The target is the Holliday junction resolvase RecU from Alicyclobacillaceae.

Target sequence: MKSRKLPGTTQANRGMGLERLLDMTNNAYRNRGQADVNKRPTPVKIQKRLPTGGVVGFLEKASTVDYDGTYRRRSLQFEAKSTKIATSFAFDNLHKHQVEHLRRSLRYGAIAFLIIEFATRHETYFVPAPVIITAWDEMERGGRKSITYDHIREAGELIKPTNGVPLDYLVAVDKWIEIETQLASASV

Starting minibinder: MIFDPFALMAAFFMLFKRLEGMSKSSNAKEIRSELRSIYSEFKNGGDEEEIAEKLRKLEKKVK

Here is the predicted structure of the unmutated complex.
């Protein structure tokens, strides 16, 4: 039984940033032995160490996504992004290296996705990386520089505050695993 | 023209989700069986253009 009250409704969650909600969610998953998901630290190339214990350096070029972890013996690889635009998610929110990491992850069997918050709608979606990669590649061939909200709503999964966590995205991961299993099933 | 493996993955997921919403059990079972067959071809390295065409035809059966 949980000893601490958590936000259990979408309305309560409207007052918190996406990163904080994910921290609460990931901590809960870890504490109950469900999954181990972490935010990756930003790499820094150290040029100088200060007497106070601090450092001076510059940010290294990131080559991965912000979040990774393990769930049901599967690698999870994802980014979390928020937009105030209600009708689309613009690809200037992503870097090419993030898309390439998701592409490589999928190739090696990881469950790769984006968590996209439409802040003005108070809705957060799990979006499979194949959907994002396809639309991104269309942009690189001269297509639109965004993916519409309606496309995300249809192709992704609305993330809800269920099972005692504010962003229960593992429900969507479970659906992904179920789809893989069902598609791979021999005739029954 | 969606002939690359990521476009095909997205199409499989989308079509499977649409099938979850169908009310007719016998029609849905037939379409699911066909979808699994196409997915088997995809996982076994089948021709991506041929797979895309099969998915297009199957999608027309999903209203």
């Amino acid at each position: 039984m949980k000893s601490r009250k958590l936000p259990g409704t979408t309305q309560a969650n409207r007052g918190m940033g996406l990163e904080r909600l994910l921290d609460m969610t990931n901590n809960a998953y870890r504490n109950r032995g469900q999954a181990d998901v972490n935010k990756r630290p930003t790499p820094v190339k150290i040029q100088k160490r200060l007497p106070t214990g601090g450092v001076v350096g510059f940010l290294e070029k990131a080559s991965t996504v912000d979040y990774d972890g393990t769930y049901r013996r599967r690698s999870l690889q994802f980014e979390a992004k928020s937009t105030k635009i209600a009708t689309s998610f613009a690809f200037d929110n992503l870097h090419k290296h993030q898309v390439e990491h998701l592409r490589r992850s999928l190739r090696y069997g990881a469950i790769a996705f984006l968590i996209i918050e439409f802040a003005t709608r108070h809705e957060t979606y799990f979006v499979p990386a194949p959907v994002i990669i396809t639309a991104w590649d269309e942009m690189e061939r001269g297509g639109r520089k965004s993916i519409t909200y309606d496309h995300i709503r249809e192709a992704g999964e609305l993330i809800k505050p269920t099972n005692g966590v504010p962003l229960d995205y593992l429900v969507a991961v479970d659906k992904w695993i179920e789809i893989e299993t069902q598609l791979a099933s021999a005739s029954v | 023209m969606i002939f690359d493996p990521f476009a095909l993955m997205a199409a499989f997921f989308m079509l499977f989700k649409r099938l979850e919403g169908m009310s007719k059990s016998s029609n849905a079972k037939e379409i699911r069986s066909e979808l699994r067959s196409i997915y088997s071809e995809f996982k076994n390295g089948g021709d991506e253009e041929e797979i895309a065409e099969k998915l297009r035809k199957l999608e027309k059966k999903v209203k």

All structures and binding outcomes here are computed predictions, not measurements.

## Design 1: F12M + F13W + R36L + Y39F

The binder's Phe12 grazes the target's Leu183, while Phe13 rests on Pro128, Trp176 and Ile179. From the binder's second helix, Arg36 hydrogen-bonds to Gln182 and lies against Leu183, and Tyr39 covers Leu183 and Ala184.

Modeling suggests that these changes cost affinity, so the start remains the working design. Met12 settles on Leu183 and Trp13 reaches more of the target, but Leu36 cannot make the bonds to Gln182, and Phe39 loses Ala184. Those losses may outweigh the added packing, though no change is tested alone.

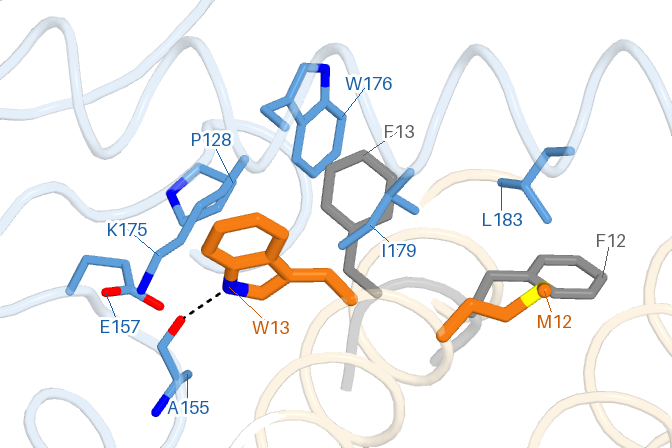
F13W and F12M near target Trp176, Ile179 and Leu183, with old side chains gray, new ones orange and target residues blue. Throughout, dashed lines are the polar contacts of just the one model drawn; the description keeps to bonds found in a majority of the models.

## Design 2: Y39R

This swaps the binder's ring on target Leu183 and Ala184 for a flexible, charged side chain.

From what the model says, Y39R likely diminishes binding sharply, and Tyr39 stays. No reliable bound arrangement emerges, so new contacts cannot be read. The nonpolar patch presumably suits an aromatic face much better than a charge.

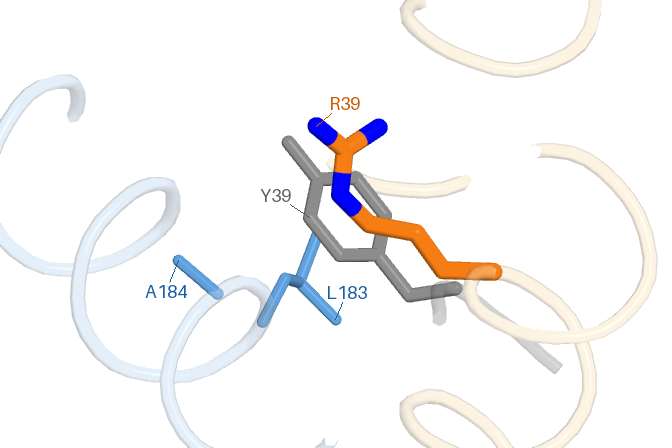
Y39R with target Leu183 and Ala184.

## Design 3: R36Q

The binder's Arg36 bonds to both the backbone and side chain of target Gln182, and touches Leu183.

Versus the working design, the R36Q variant is probably the stronger binder, and it takes over. Gln36 keeps the backbone bond and Leu183 contact, gives up the side-chain bond and adds Ala186. Binder Phe13 now reaches Leu183 too. A shorter, neutral hydrogen-bond donor may fit this end of the target helix more comfortably.

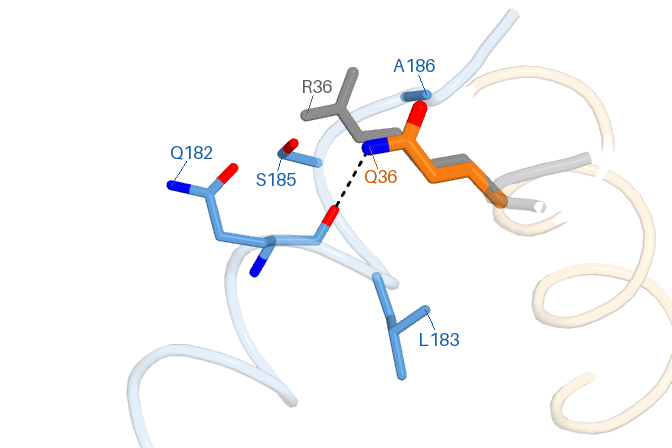
R36Q with target Gln182, Leu183, Ser185 and Ala186.

## Design 4: F6K + F16V + R32Q + Q36E

The binder's Phe6 lies against target Arg103, Leu106, Pro130 and Ile133, and Phe16 against Ile179, Gln182 and Leu183. Arg32 has no lasting contact, while Gln36 bonds to the Gln182 backbone.

Following these changes, the binder is predicted to hold the target far less tightly, and they are dropped. The model finds no dependable placement. Plausibly, Lys6 is repelled by Arg103, Val16 is too short, or Glu36 cannot donate the backbone bond.

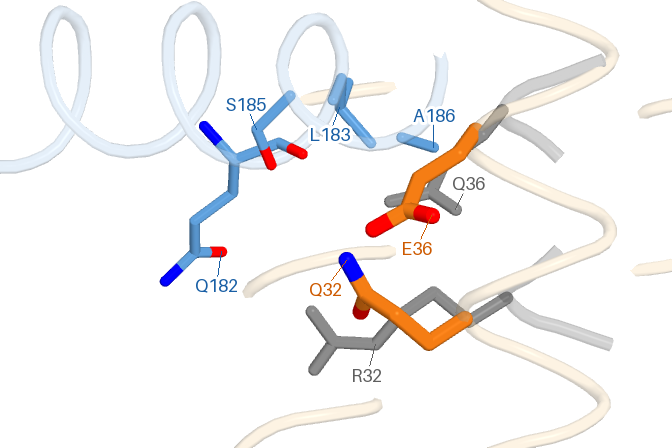
Q36E and R32Q with target Gln182, Leu183, Ser185 and Ala186.

## Design 5: F13L + K17M

The binder's Phe13 sits on target Trp176, Ile179 and Leu183. Lys17 forms a salt bridge with Glu157 and bonds to the backbone of Glu154, Ala155 and Gly156.

This variant is expected to associate less readily than the working design and is set aside. Leu13 touches Pro128 and Ile179 but misses Trp176 and Leu183, and Met17 only brushes the surface. Methionine has no charged amine to offer Glu157 or the backbone carbonyls, so either change could explain the drop.

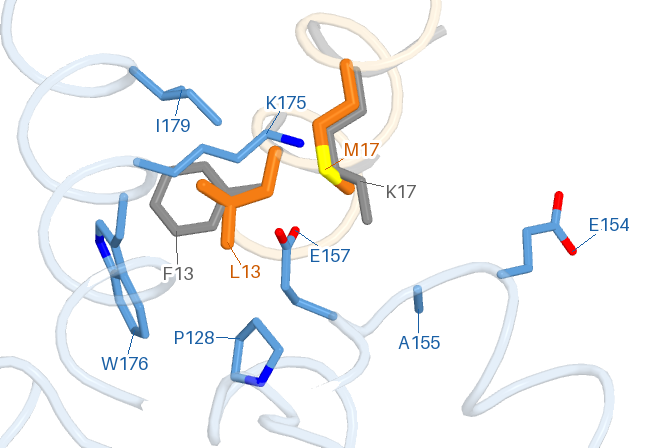
K17M and F13L near target Glu154, Ala155, Glu157, Trp176 and Ile179.

## Design 6: F6Y + F13I + R18I + L35A

The binder's Phe6 occupies the patch around target Leu106, and Phe13 the one around Trp176. Arg18 pairs with Glu154, and Leu35 leans on Leu183.

Modeling suggests a large loss of affinity, leaving the working design as it is. Tyr6 keeps most of the old contacts, but Ile13 shifts to Pro128 and Pro130, Ile18 loses the salt bridge, and Ala35 hardly reaches Leu183. Several weakened contacts probably add up.

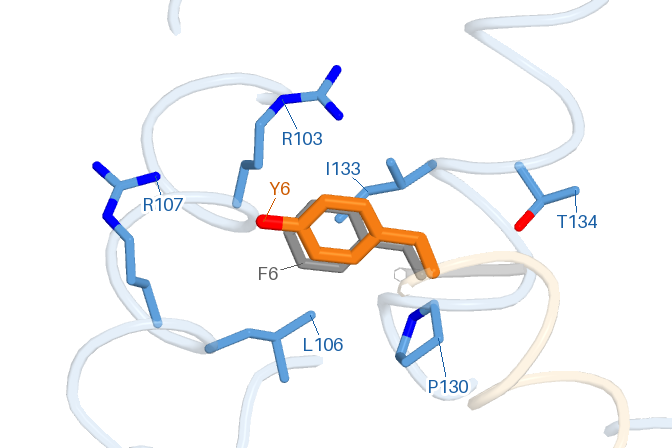
F6Y with target Arg103, Leu106, Pro130, Ile133 and Thr134.

## Design 7: E48D

Glu48, on the binder's third helix, has no persistent contact with the target.

By the model's account, E48D likely has little effect on binding, and it is not kept. Asp48 is also clear of the interface, as you might expect from shortening a distant acid.

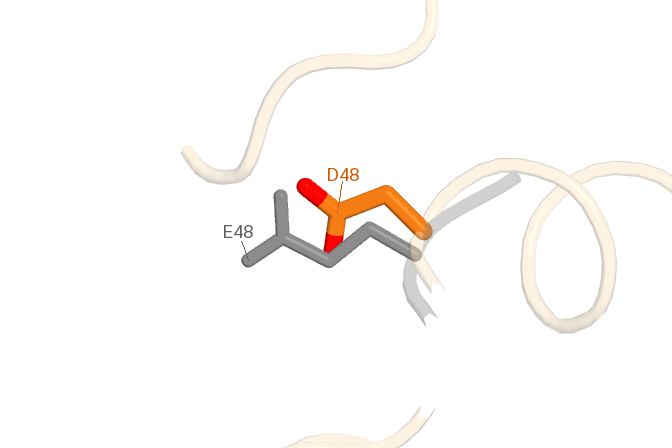
E48D, with no target residue close enough to show.

## Design 8: F6E + F13H + M14Q + F16M

The binder's Phe6 lies beside target Arg103, Phe13 is on Trp176, Ile179 and Leu183, Met14 grazes Glu154, and Phe16 covers Ile179, Gln182 and Leu183.

Against the working design, this variant is probably the stronger binder, and all its changes carry forward. Glu6 forms a salt bridge with Arg103 and still touches Pro130 and Ile133, despite the like charge of nearby Asp137. His13 keeps the ring contacts and adds Glu180, Met16 retains its predecessor's partners, and Gln14 stays marginal.

Elsewhere, binder Asp4 pairs with Arg141, Phe12 meets Leu183 and Glu20 bonds to Gln182, while Lys17 loses its bond to Ala155. Better charge matching with packing largely preserved is a reasonable explanation, but the credit belongs to the set.

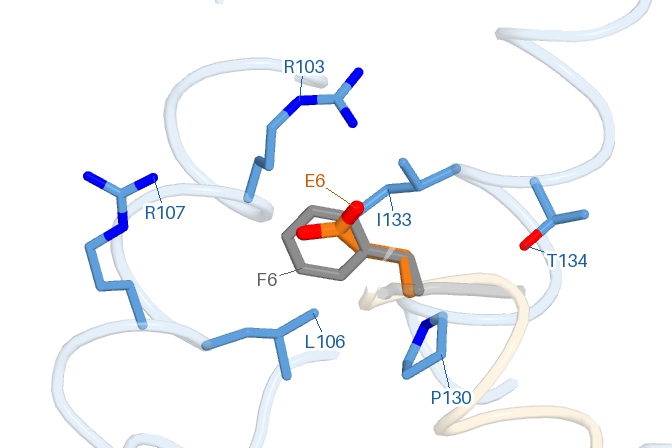
F6E with target Arg103, Leu106, Arg107, Pro130 and Ile133.

## Design 9: I2V + E20W

The binder's Ile2 skims target Glu138, and Glu20 hydrogen-bonds to Gln182.

With these changes, the binder is predicted to bind less tightly, so neither is adopted. Val2 makes no regular contact. Trp20 lies across Glu178, Ile179 and Gln182 but loses the hydrogen bond, suggesting that bulk is a poor trade at this fairly polar spot.

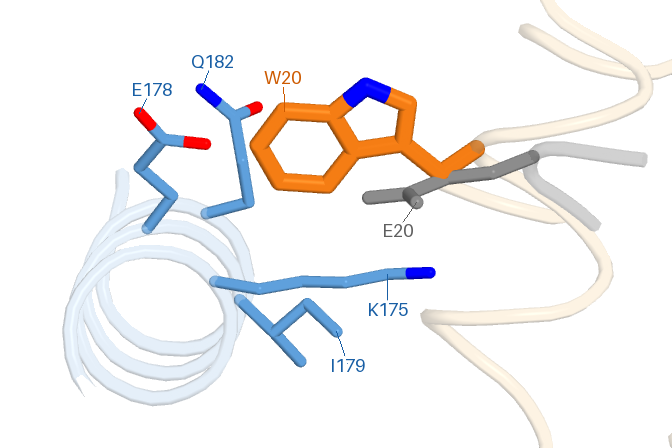
E20W with target Lys175, Glu178, Ile179 and Gln182.

## Design 10: E6R + R32F

The binder's Glu6 pairs with target Arg103 and touches Pro130 and Ile133, whereas Arg32 has no stable partner.

The variant is expected to associate far less readily than the working design and is discarded. Phe32 finds Gln182, but Arg6 disengages, binder Ala7 loses its backbone bond to Thr134, and His13 loses Ile179 and Glu180. A positive charge facing Arg103 may be displacing the first helix, which would also fit the Lys6 design.

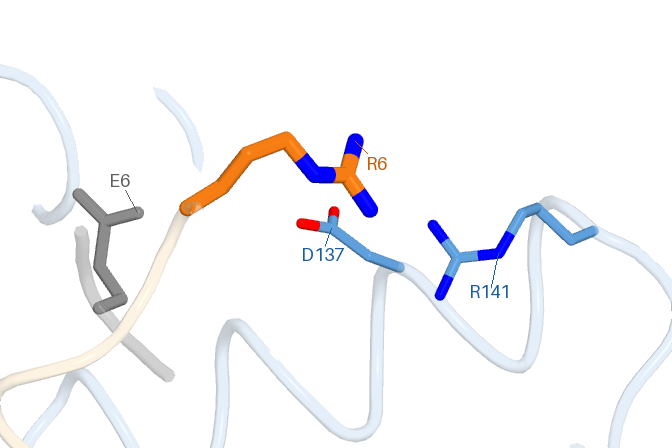
E6R with target Asp137 and Arg141, the old binder overlaid on the new pose.

## Design 11: D4Q + Q14K + M16E + R18Y

The binder's Asp4 and Arg18 make salt bridges with target Arg141 and Glu154, respectively. Gln14 brushes Glu154 and Ala155, and Met16 lies on Ile179, Gln182 and Leu183.

Modeling suggests that affinity falls steeply, so the working design stands. Both bridges disappear, Lys14 finds no partner, and Glu16 loses Leu183. Binder His13 also slips off Glu180 and Leu183, and Glu20 off Gln182. Removing charge pairs and putting an acid on a greasy surface could both contribute.

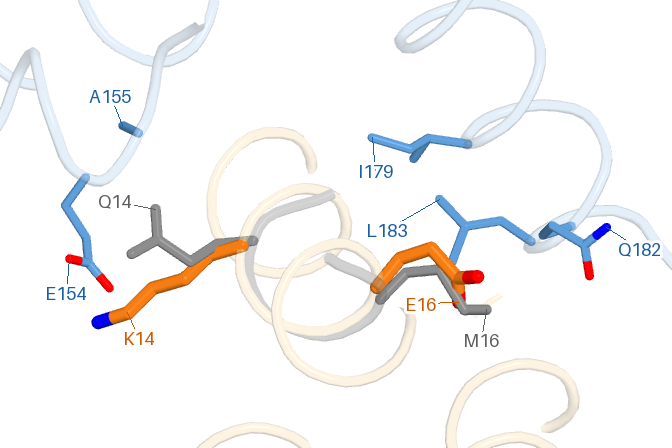
M16E and Q14K with target Glu154, Ala155, Ile179, Gln182 and Leu183.

## Design 12: M9I + E20N

The binder's Met9 rests on target Pro130, and Glu20 bonds to Gln182.

Going by the model, this pair likely enhances binding, and it joins the working design. Ile9 touches Trp176 as well as Pro130, while Asn20 preserves the Gln182 bond. The branched side chain may fill the space better, and a neutral residue at 20 may suit a region with nearby target acids. Their effects are not separated.

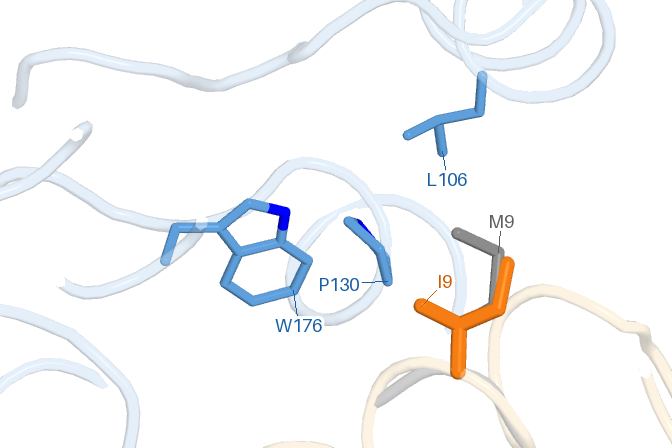
M9I with target Leu106, Pro130 and Trp176.

## Design 13: H13F + A28V + S33N + Q36R

The binder's His13 contacts target Trp176, Ile179, Glu180 and Leu183. Ala28 has no lasting contact, Ser33 skims Ser187, and Gln36 engages Gln182 and Leu183.

Compared with the working design, this is probably an equally good binder, and it is not taken forward. Phe13 matches histidine's contacts, Arg36 keeps the backbone bond and adds Ser185, and Val28 and Asn33 contribute little or no contact. Either ring seems acceptable at 13. Glutamine's earlier advantage at 36 may depend on context or be masked here.

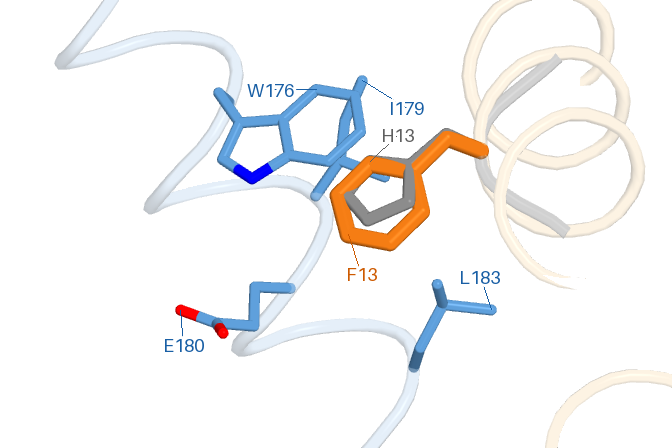
H13F with target Trp176, Ile179, Glu180 and Leu183.

## Design 14: M1S

Met1, at the binder's tip, has no consistent target contact.

After M1S, the binder is predicted to bind about as tightly as before, and Met1 is retained. Ser1 just grazes target Arg141, apparently too lightly to matter.

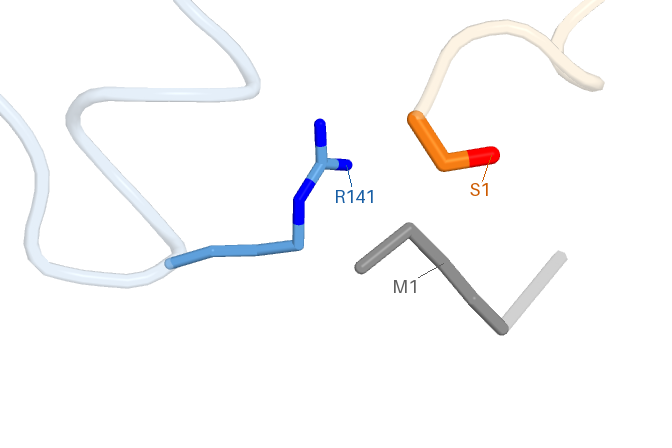
M1S with target Arg141, the old binder overlaid on the new pose.

## Design 15: G21S + E59I

Neither Gly21 in the binder's first helix nor Glu59 in its third holds a target contact.

This variant is expected to associate about as readily as the working design, which stays unchanged. Ser21 and Ile59 also remain off the interface, likely explaining the indifference.

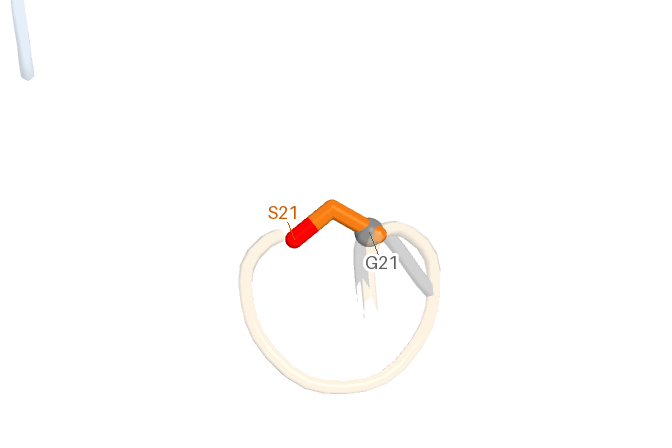
G21S, with no target residue near enough to show.

## The final design and what RecU wants

Design 12 is the best overall, carrying F6E + M9I + F13H + M14Q + F16M + E20N + R36Q. It is predicted to bind far better than the start, with a confidently modeled interface.

Final sequence: MIFDPEALIAAFHQLMKRLNGMSKSSNAKEIRSELQSIYSEFKNGGDEEEIAEKLRKLEKKVK

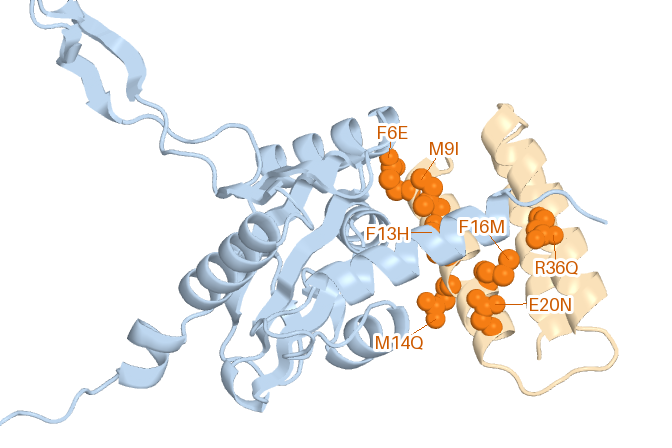
The final complex, with the target pale blue, the binder pale orange and side chains that differ from the start as orange spheres.

The predictions favor covering the target's nonpolar surface from Pro130 through Trp176 and Ile179 to Leu183. On the binder, that means Ile9 and Ala10 at Pro130, a histidine or phenylalanine ring at 13, a sizeable nonpolar residue at 16, and Phe12, Leu35 and Tyr39 around Leu183.

Around that core, they favor matched polar groups: Asp4 for the target's Arg141, Glu6 for Arg103 and, in the final model, Arg107, and Lys17 for Glu157 and the adjacent backbone. Gln182 suits an amide at 20 and a hydrogen-bond donor at 36.

The clearest thing to avoid is arginine at 39. Designs with a positive charge at 6, an aliphatic residue at 13, valine or an acid at 16, tryptophan at 20, or no positive charge at 17 or 18 also fare worse, though always with other changes present. The changes tried at 1, 21, 48 and 59 leave predicted binding about the same.